The starting design is an antibody Fv that sits against helices of a Rop-like family nitrogen fixation protein from Hyphomicrobiales. All structures and binding effects here are computed rather than measured, and may be mistaken.

Target: MATNDDVTRKEQAFSAAARRFPLAELAIRRLMGRSEDFCDLCADLADAERALAGVPDKTVAHWEERKREWQELIDHIVSEVAEALAKSEGRGPGSTG

Starting design: VH: QITLKESGPTLVKPTQTLTLTCTFSGFRRRFLAVIVSWIRQPPGKALEWLASIYGDDYKRNNPSLKSRLTVTKDTSKNQVVLTMTNMDPVDTATYYCARVLPLGGGSLVIDVWGQGTLVTVSS VL: DIQMTQSPSSLSTSVGDRVTITCRASQGISKELAWYQQKPGKAPKLLIYAADKLQSGVASRFSGSGSGTDFTFTISSLQPEDVATYFCQQSSSYPWTFGQGTKLEIK

Predicted structure:
Amino acid sequence: MATNDDVTRKEQAFSAAARRFPLAELAIRRLMGRSEDFCDLCADLADAERALAGVPDKTVAHWEERKREWQELIDHIVSEVAEALAKSEGRGPGSTG
Amino acid sequence: QITLKESGPTLVKPTQTLTLTCTFSGFRRRFLAVIVSWIRQPPGKALEWLASIYGDDYKRNNPSLKSRLTVTKDTSKNQVVLTMTNMDPVDTATYYCARVLPLGGGSLVIDVWGQGTLVTVSS
Amino acid sequence: DIQMTQSPSSLSTSVGDRVTITCRASQGISKELAWYQQKPGKAPKLLIYAADKLQSGVASRFSGSGSGTDFTFTISSLQPEDVATYFCQQSSSYPWTFGQGTKLEIK
Repeated sequence: MATNDDVTRKEQAFSAAARRFPLAELAIRRLMGRSEDFCDLCADLADAERALAGVPDKTVAHWEERKREWQELIDHIVSEVAEALAKSEGRGPGSTG
Repeated sequence: QITLKESGPTLVKPTQTLTLTCTFSGFRRRFLAVIVSWIRQPPGKALEWLASIYGDDYKRNNPSLKSRLTVTKDTSKNQVVLTMTNMDPVDTATYYCARVLPLGGGSLVIDVWGQGTLVTVSS
Repeated sequence: DIQMTQSPSSLSTSVGDRVTITCRASQGISKELAWYQQKPGKAPKLLIYAADKLQSGVASRFSGSGSGTDFTFTISSLQPEDVATYFCQQSSSYPWTFGQGTKLEIK
């Protein structure tokens, strides 16, 4: 059963994925509707982006290292979202017409 | 709703290699944003952070144990594995795996702990 | 490495009393400090993060304050189920380090 916080988290998850894949909004909504794993993946993206945005914007090694850690994780999550969307269209990466 | 469970030997002889597995259950199959840490607690003593891992390539080991520790993550099995070489009786401790999340403006916080497993290093 | 020093090491007090535990970092850690409760034979449980934020599902009698090097953990009115060891942890710098703990008992 969804609460107000759950609805907000799902909306944030959708928004995060849609910002990265704006031409795939319908596919994102469909896949989120039938796959809990995909919802979690999009939520991971939203959480990771929020974490990066919260890192102090200072040019010291500690905070630069923290930013790099989150950016690398974000890049990996984006690649996983792309793979999941490609699968949902009935084709894996590298398929041809 | 997430749980973590440590598994592996409870008795290890000095100089042997310890391998512990942390298995995640009760949450989503994908956990790439989830940072997993290993922490230990010798009987009656303070907790000691050992290592953290997230993604495939991001690892941090406690410098005092750096050459002894290896941490790997298998997202297909929802598992994280800690390997610690050249065990010594001073390494006797309860070993925990734990989930770390970015809370409060990007600060990393340990929010869920496994139940822990006592590893005794003795002849 | 950042040393975390807790005070007191142990404390015995009565139900209903206010409990105060302090934690001092050897270097500034901003607000990157958490407080945990650990009961005998159990894993630690997160109570407070970012120095002063209450974790979801944790009773409101628990609170934290501080920034920089000096931090305080408070139980506003001690309950029987609060018997445990409490410790702080910094996440500002690797290696992450923990206080030695404060064992809390009821008279």

H: and L: mark the binder's heavy and light chains, and unprefixed residues belong to the target. Numbering runs sequentially along each chain.

H:Arg28, H:Arg29 and H:Arg30 form salt bridges with Asp44, Asp37 and Glu80, respectively. CDR-H2 gathers around Glu69, CDR-H3 rests on Trp70, and the light chain reaches His62 and Trp63. Each variant is compared with its parent, the best design so far.

## Variant 1

What does H:p.Arg30His, in CDR-H1, do to the strength of the complex?

Result: It is predicted to weaken it. Histidine is shorter than arginine and mostly uncharged, so it probably cannot sustain the salt bridge to Glu80. The variant yields no reliable pose to confirm this.

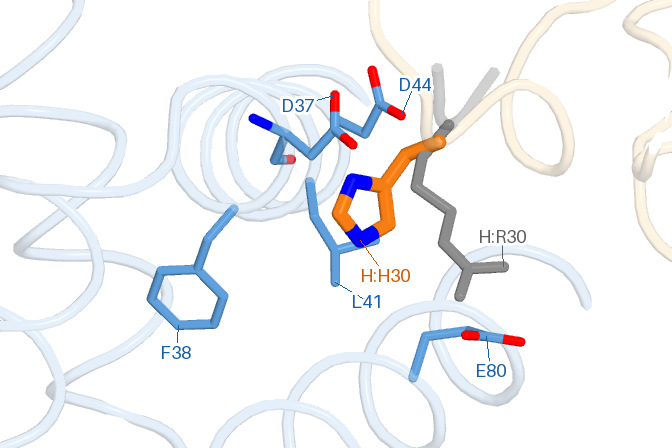
H:p.Arg30His laid onto the parent's pose near Asp44 and Glu80, with the old side chain gray, the new one orange and target residues blue. These views use one predicted model apiece and draw its polar contacts as dashes; a bond that most other predictions lack is treated as absent in the text.

## Variant 2

Is H:p.Pro102Ile + H:p.Gly105Ser + L:p.Tyr94Arg, spanning both CDR3 loops, going to bind the target worse?

Result: No, better by prediction, and it becomes the parent. L:Arg94 pairs its charge with Glu69, where tyrosine had no lasting contact. H:Ile102 keeps proline's contact with Trp70 but not Ala51, and H:Ser105 only grazes the target. The binder shifts, bringing H:Tyr58 onto Leu73 and H:Arg60 to Glu72, while H:Arg28 leaves Asp44, H:Arg30 leaves Glu80 and H:Ile35 leaves Trp70. No single edit can take the credit.

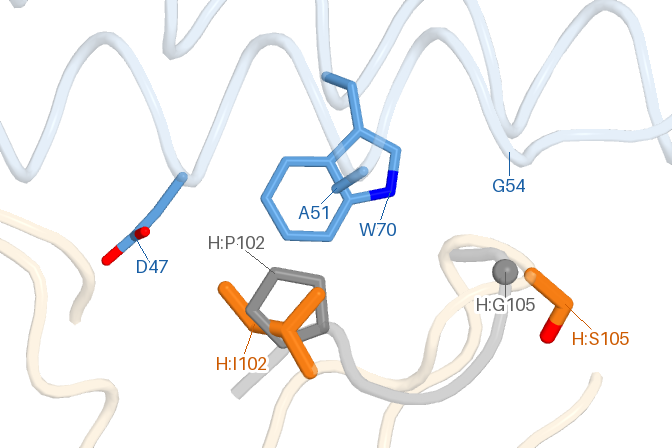
H:p.Pro102Ile + H:p.Gly105Ser beside Ala51, Gly54 and Trp70.

## Variant 3

Is H:p.Arg30Gln + H:p.Ile102Pro deleterious to binding?

Result: Yes, it is modelled as deleterious. In the parent, H:Arg30 makes a salt bridge with Asp47, touches Ala43 and has a backbone hydrogen bond with Asp40, despite Arg9 nearby. Glutamine removes the charge, while proline replaces the isoleucine lying on Trp70. Either could matter, and the new pose is uncertain.

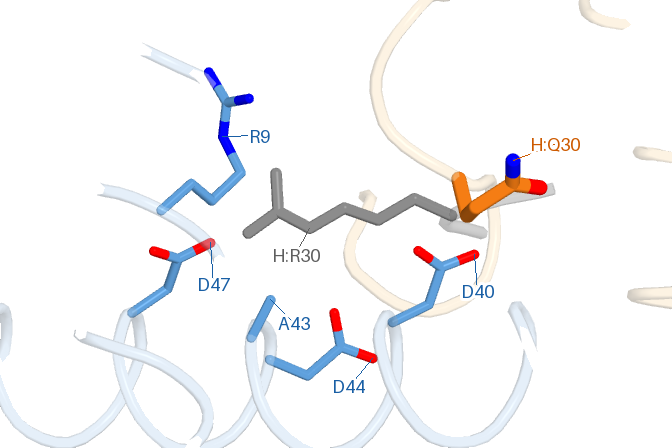
H:p.Arg30Gln laid onto the parent's pose near Arg9, Asp40 and Asp47.

## Variant 4

Should we worry that H:p.Arg28His, in CDR-H1, might wreck binding?

Result: No, it seems to leave predicted binding alone, and the parent stays. Arginine only brushes Glu36 here and histidine finds no stable partner, so there is probably little to lose.

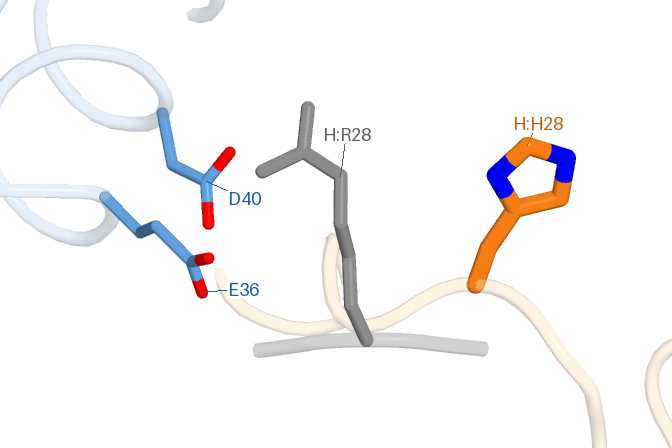
H:p.Arg28His beside Glu36 and Asp40.

## Variant 5

What does L:p.Glu32Met, in CDR-L1, do to the strength of the complex?

Result: It weakens the modelled complex. Glutamate forms a salt bridge with Arg66, hydrogen-bonds to His62 and leans on Trp63. Methionine merely skims Arg66, suggesting that a nonpolar side chain cannot stand in for the carboxylate.

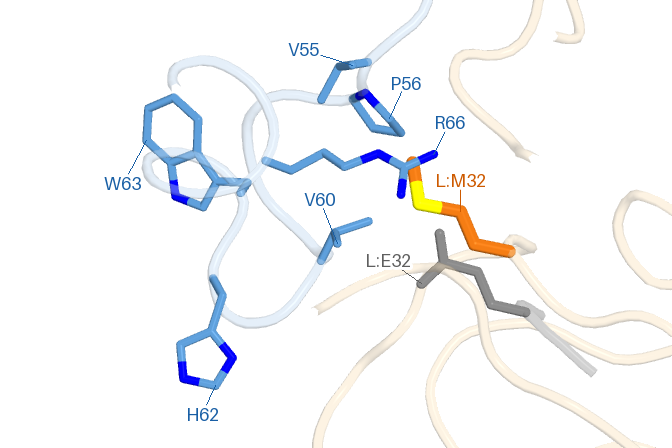
L:p.Glu32Met beside His62, Trp63 and Arg66.

## Variant 6

Will H:p.Arg29Leu + H:p.Leu32Pro, both in CDR-H1, bind the target worse?

Result: Yes, it is predicted to bind far worse. H:Arg29 lightly touches Asp37 and Asp40, while H:Leu32 makes a hydrophobic contact with Leu41. Proline may remove that contact and distort the loop, but the edits are not separated and no trustworthy pose emerges.

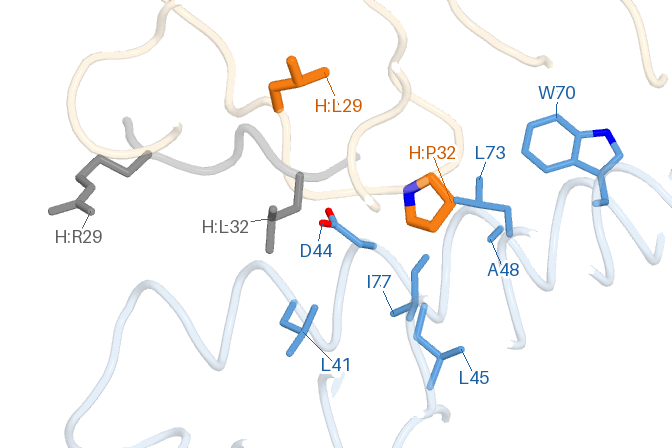
H:p.Arg29Leu + H:p.Leu32Pro laid onto the parent's pose near Leu41 and Asp44.

## Variant 7

Is H:p.Gly106Leu + L:p.Ser92Asp, in the CDR3 loops, deleterious to binding?

Result: No, it is computed to be neutral and is not kept. H:Leu106 adds packing against Gly54 and a backbone hydrogen bond to Arg66, and L:Asp92 adds a hydrogen bond to His62. The earlier backbone bonds survive, so extra contacts alone need not improve a design.

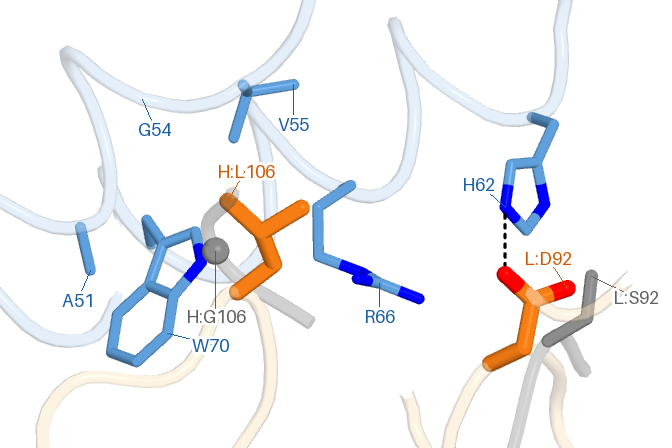
H:p.Gly106Leu + L:p.Ser92Asp beside Gly54, His62, Arg66 and Trp70.

## Variant 8

Should we fear for binding with H:p.Arg30Tyr + H:p.Gly106Leu?

Result: Yes, binding is predicted to worsen. H:Gly106 bonds to Trp70 through its backbone, and leucine was tolerated there in variant 7. Suspicion therefore falls on tyrosine, which cannot replace arginine's salt bridge to Asp47, though there is no dependable pose to check.

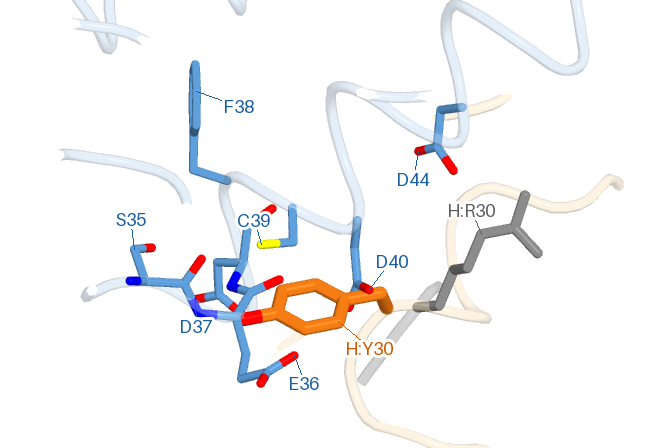
H:p.Arg30Tyr laid onto the parent's pose near Asp37, Asp40 and Asp44.

## Variant 9

How does H:p.Phe31Leu + L:p.Ser92Val change the strength of the complex?

Result: It is predicted to strengthen it, and both edits carry forward. In CDR-L3, valine settles against Trp63, and the backbone bond to Arg66 seen with serine persists. A small hydrophobic group plausibly suits that aromatic ring. Neither H:Phe31 nor H:Leu31 holds a steady contact, but an indirect contribution from CDR-H1 remains possible.

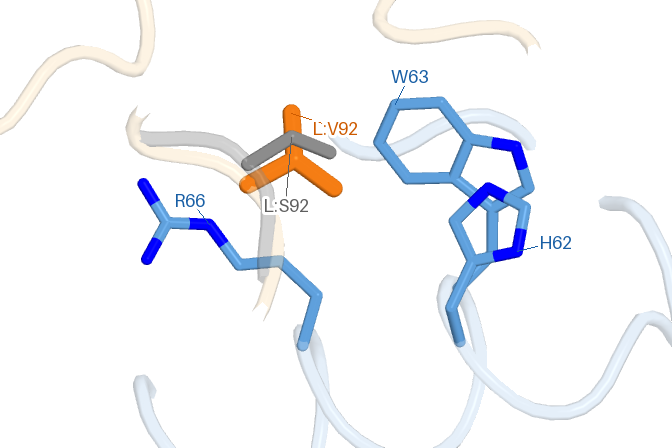
L:p.Ser92Val beside His62, Trp63 and Arg66, with the old binder laid onto the new pose.

## Variant 10

Is the CDR-H3 variant H:p.Ser107Gly going to bind worse?

Result: No, it is expected to bind better and becomes the parent. Both residues only graze Arg66 and Trp70, and H:Gly106 loses a backbone bond to Arg66, so the contacts do not explain the gain. Glycine may let the loop bend more comfortably.

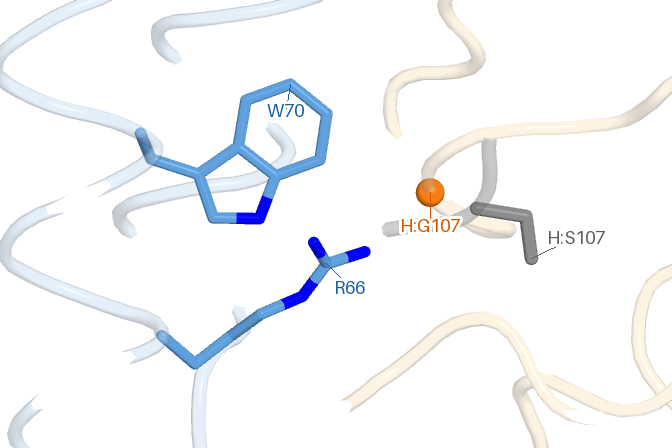
H:p.Ser107Gly beside Arg66 and Trp70.

## Variant 11

Is H:p.Ala33Ser + H:p.Gly104Asp + L:p.Glu32Asp, across CDR-H1, CDR-H3 and CDR-L1, deleterious?

Result: Yes, severely so in the prediction. H:Ser33 gives up alanine's packing against Asp40 and Leu41, and H:Asp104 loses glycine's backbone-to-backbone bond with Ala51. L:Asp32 retains the Arg66 salt bridge. The binder shifts, and H:Tyr54 loses its hold on Asp44 and its packing against His76. The larger, polar heavy-chain residues may fit poorly, but no edit is isolated.

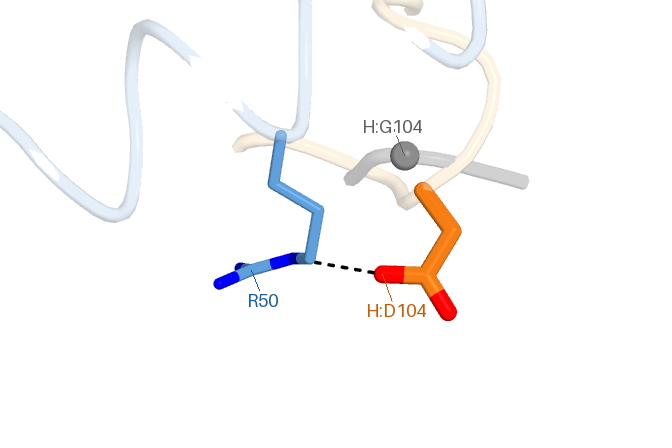
H:p.Gly104Asp beside Arg50, with the old binder laid onto the new pose.

## Variant 12

Is there reason to worry about L:p.Ser91Glu, in CDR-L3?

Result: Yes, computed binding worsens. An acid near Arg66 looks attractive, yet glutamate makes only the backbone bond that serine already made. Elsewhere, H:Arg28 slips off Glu36. The contacts leave the cause unclear, though an unpaired charge may be costly.

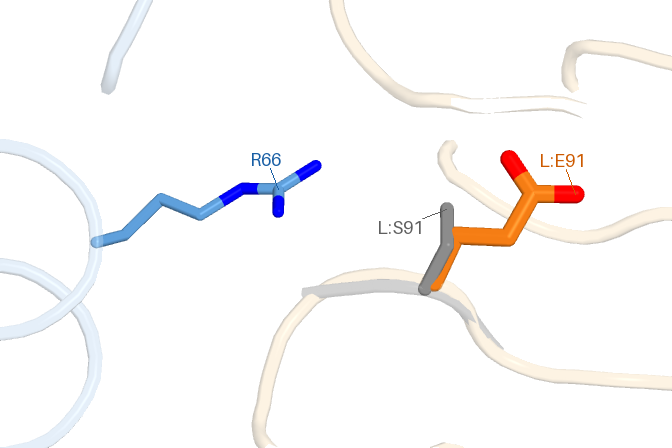
L:p.Ser91Glu beside Arg66.

## Variant 13

What does H:p.Tyr54Pro, in CDR-H2, do to the complex?

Result: It is predicted to weaken it greatly. Tyrosine lies against Asp44, Leu73, His76 and Ile77, with a hydrogen bond to Asp44 and a backbone bond with His76. Proline keeps only Leu73, the pose moves, and H:Arg28 and H:Ala33 lose their hold on Asp40. Lacking an aromatic ring, a hydroxyl and a backbone NH, proline probably cannot anchor this site.

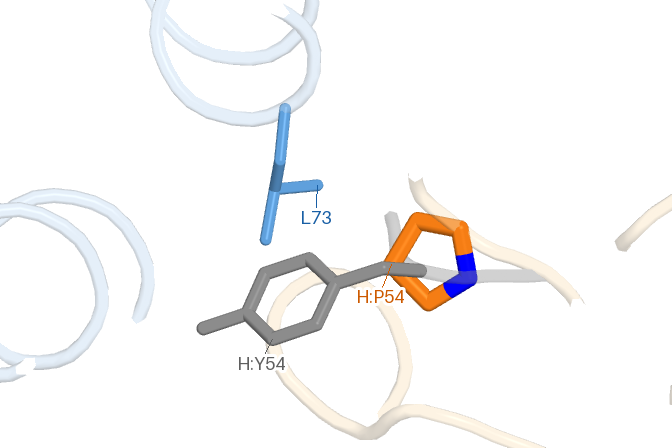
H:p.Tyr54Pro beside Leu73, with the old binder laid onto the new pose.

## Variant 14

Will the H:p.Arg28Ser variant bind the target worse?

Result: No, about equally in the model, and the parent stays. Arginine now rests on Glu36 and forms a salt bridge with Asp40, and serine does neither. These contacts appear dispensable, perhaps because water competes for the charges.

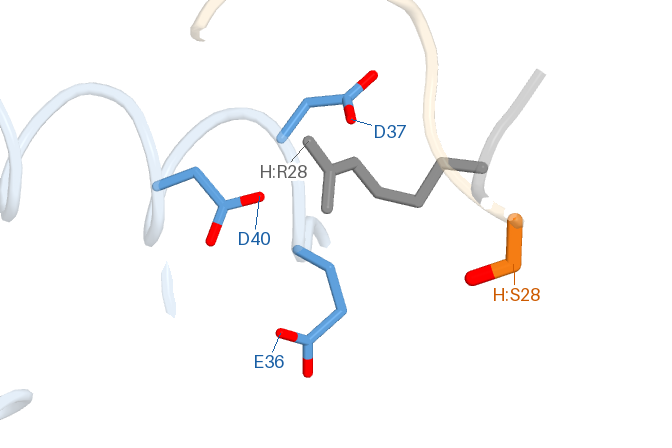
H:p.Arg28Ser beside Glu36, Asp37 and Asp40.

## Variant 15

Is L:p.Gly28Tyr, in CDR-L1, deleterious to binding?

Result: No, it is predicted to be neutral and is not kept. Tyrosine preserves the backbone bond to His62 and adds packing against Lys58 and Trp63. Losing glycine's backbone freedom might offset that packing.

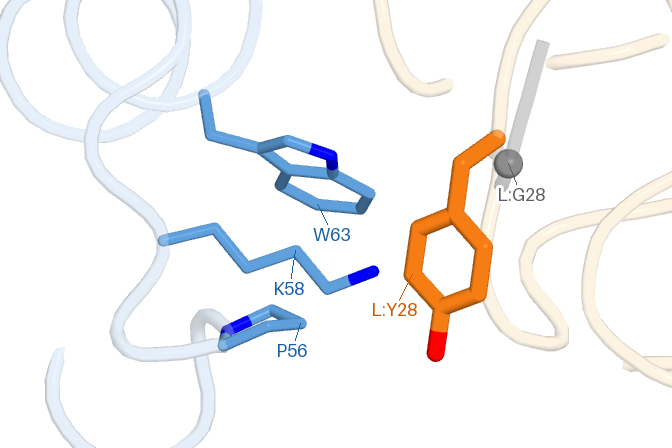
L:p.Gly28Tyr beside Pro56, Lys58 and Trp63.

## What the target wants

The best design is variant 10, which carries H:p.Phe31Leu + H:p.Pro102Ile + H:p.Gly105Ser + H:p.Ser107Gly + L:p.Ser92Val + L:p.Tyr94Arg. It is predicted to bind far better than the start, and its modelled interface is moderately confident.

Final design: VH: QITLKESGPTLVKPTQTLTLTCTFSGFRRRLLAVIVSWIRQPPGKALEWLASIYGDDYKRNNPSLKSRLTVTKDTSKNQVVLTMTNMDPVDTATYYCARVLILGSGGLVIDVWGQGTLVTVSS VL: DIQMTQSPSSLSTSVGDRVTITCRASQGISKELAWYQQKPGKAPKLLIYAADKLQSGVASRFSGSGSGTDFTFTISSLQPEDVATYFCQQSVSRPWTFGQGTKLEIK

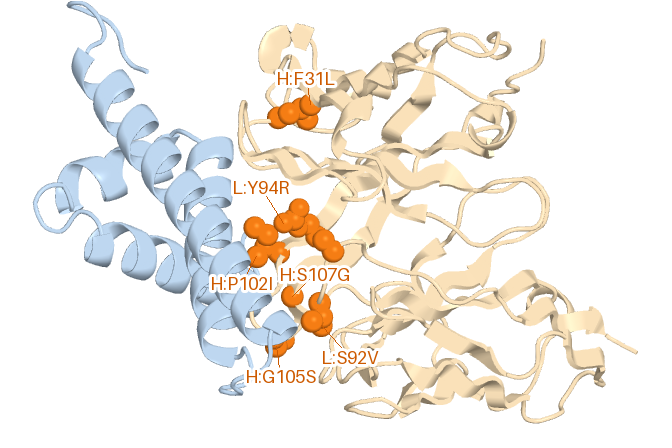
The final complex, with the target pale blue, the binder pale orange and side chains changed from the start as orange spheres.

The predictions favor a hydrophobic centre, with aromatic H:Tyr54 spanning Asp44 to Ile77, H:Tyr58 on Leu73, and aliphatic H:Ile102 and H:Leu108 on Trp70. Nearby, nonpolar L:Val92 meets Trp63. Complementary charges pair L:Glu32 with Arg66, L:Arg94 with Glu69 and H:Arg60 with Glu72. Of these, only H:Tyr54 and L:Glu32 are tested alone.

They also favor glycine at H:107 and, less certainly, small residues at H:33 and H:104. Every variant replacing H:Arg30 fares worse, although it has no steady contact in the final model. They disfavor proline at H:54 and possibly H:32, methionine at L:32 and glutamate at L:91, while the edits tried at H:28 and L:28 make little difference.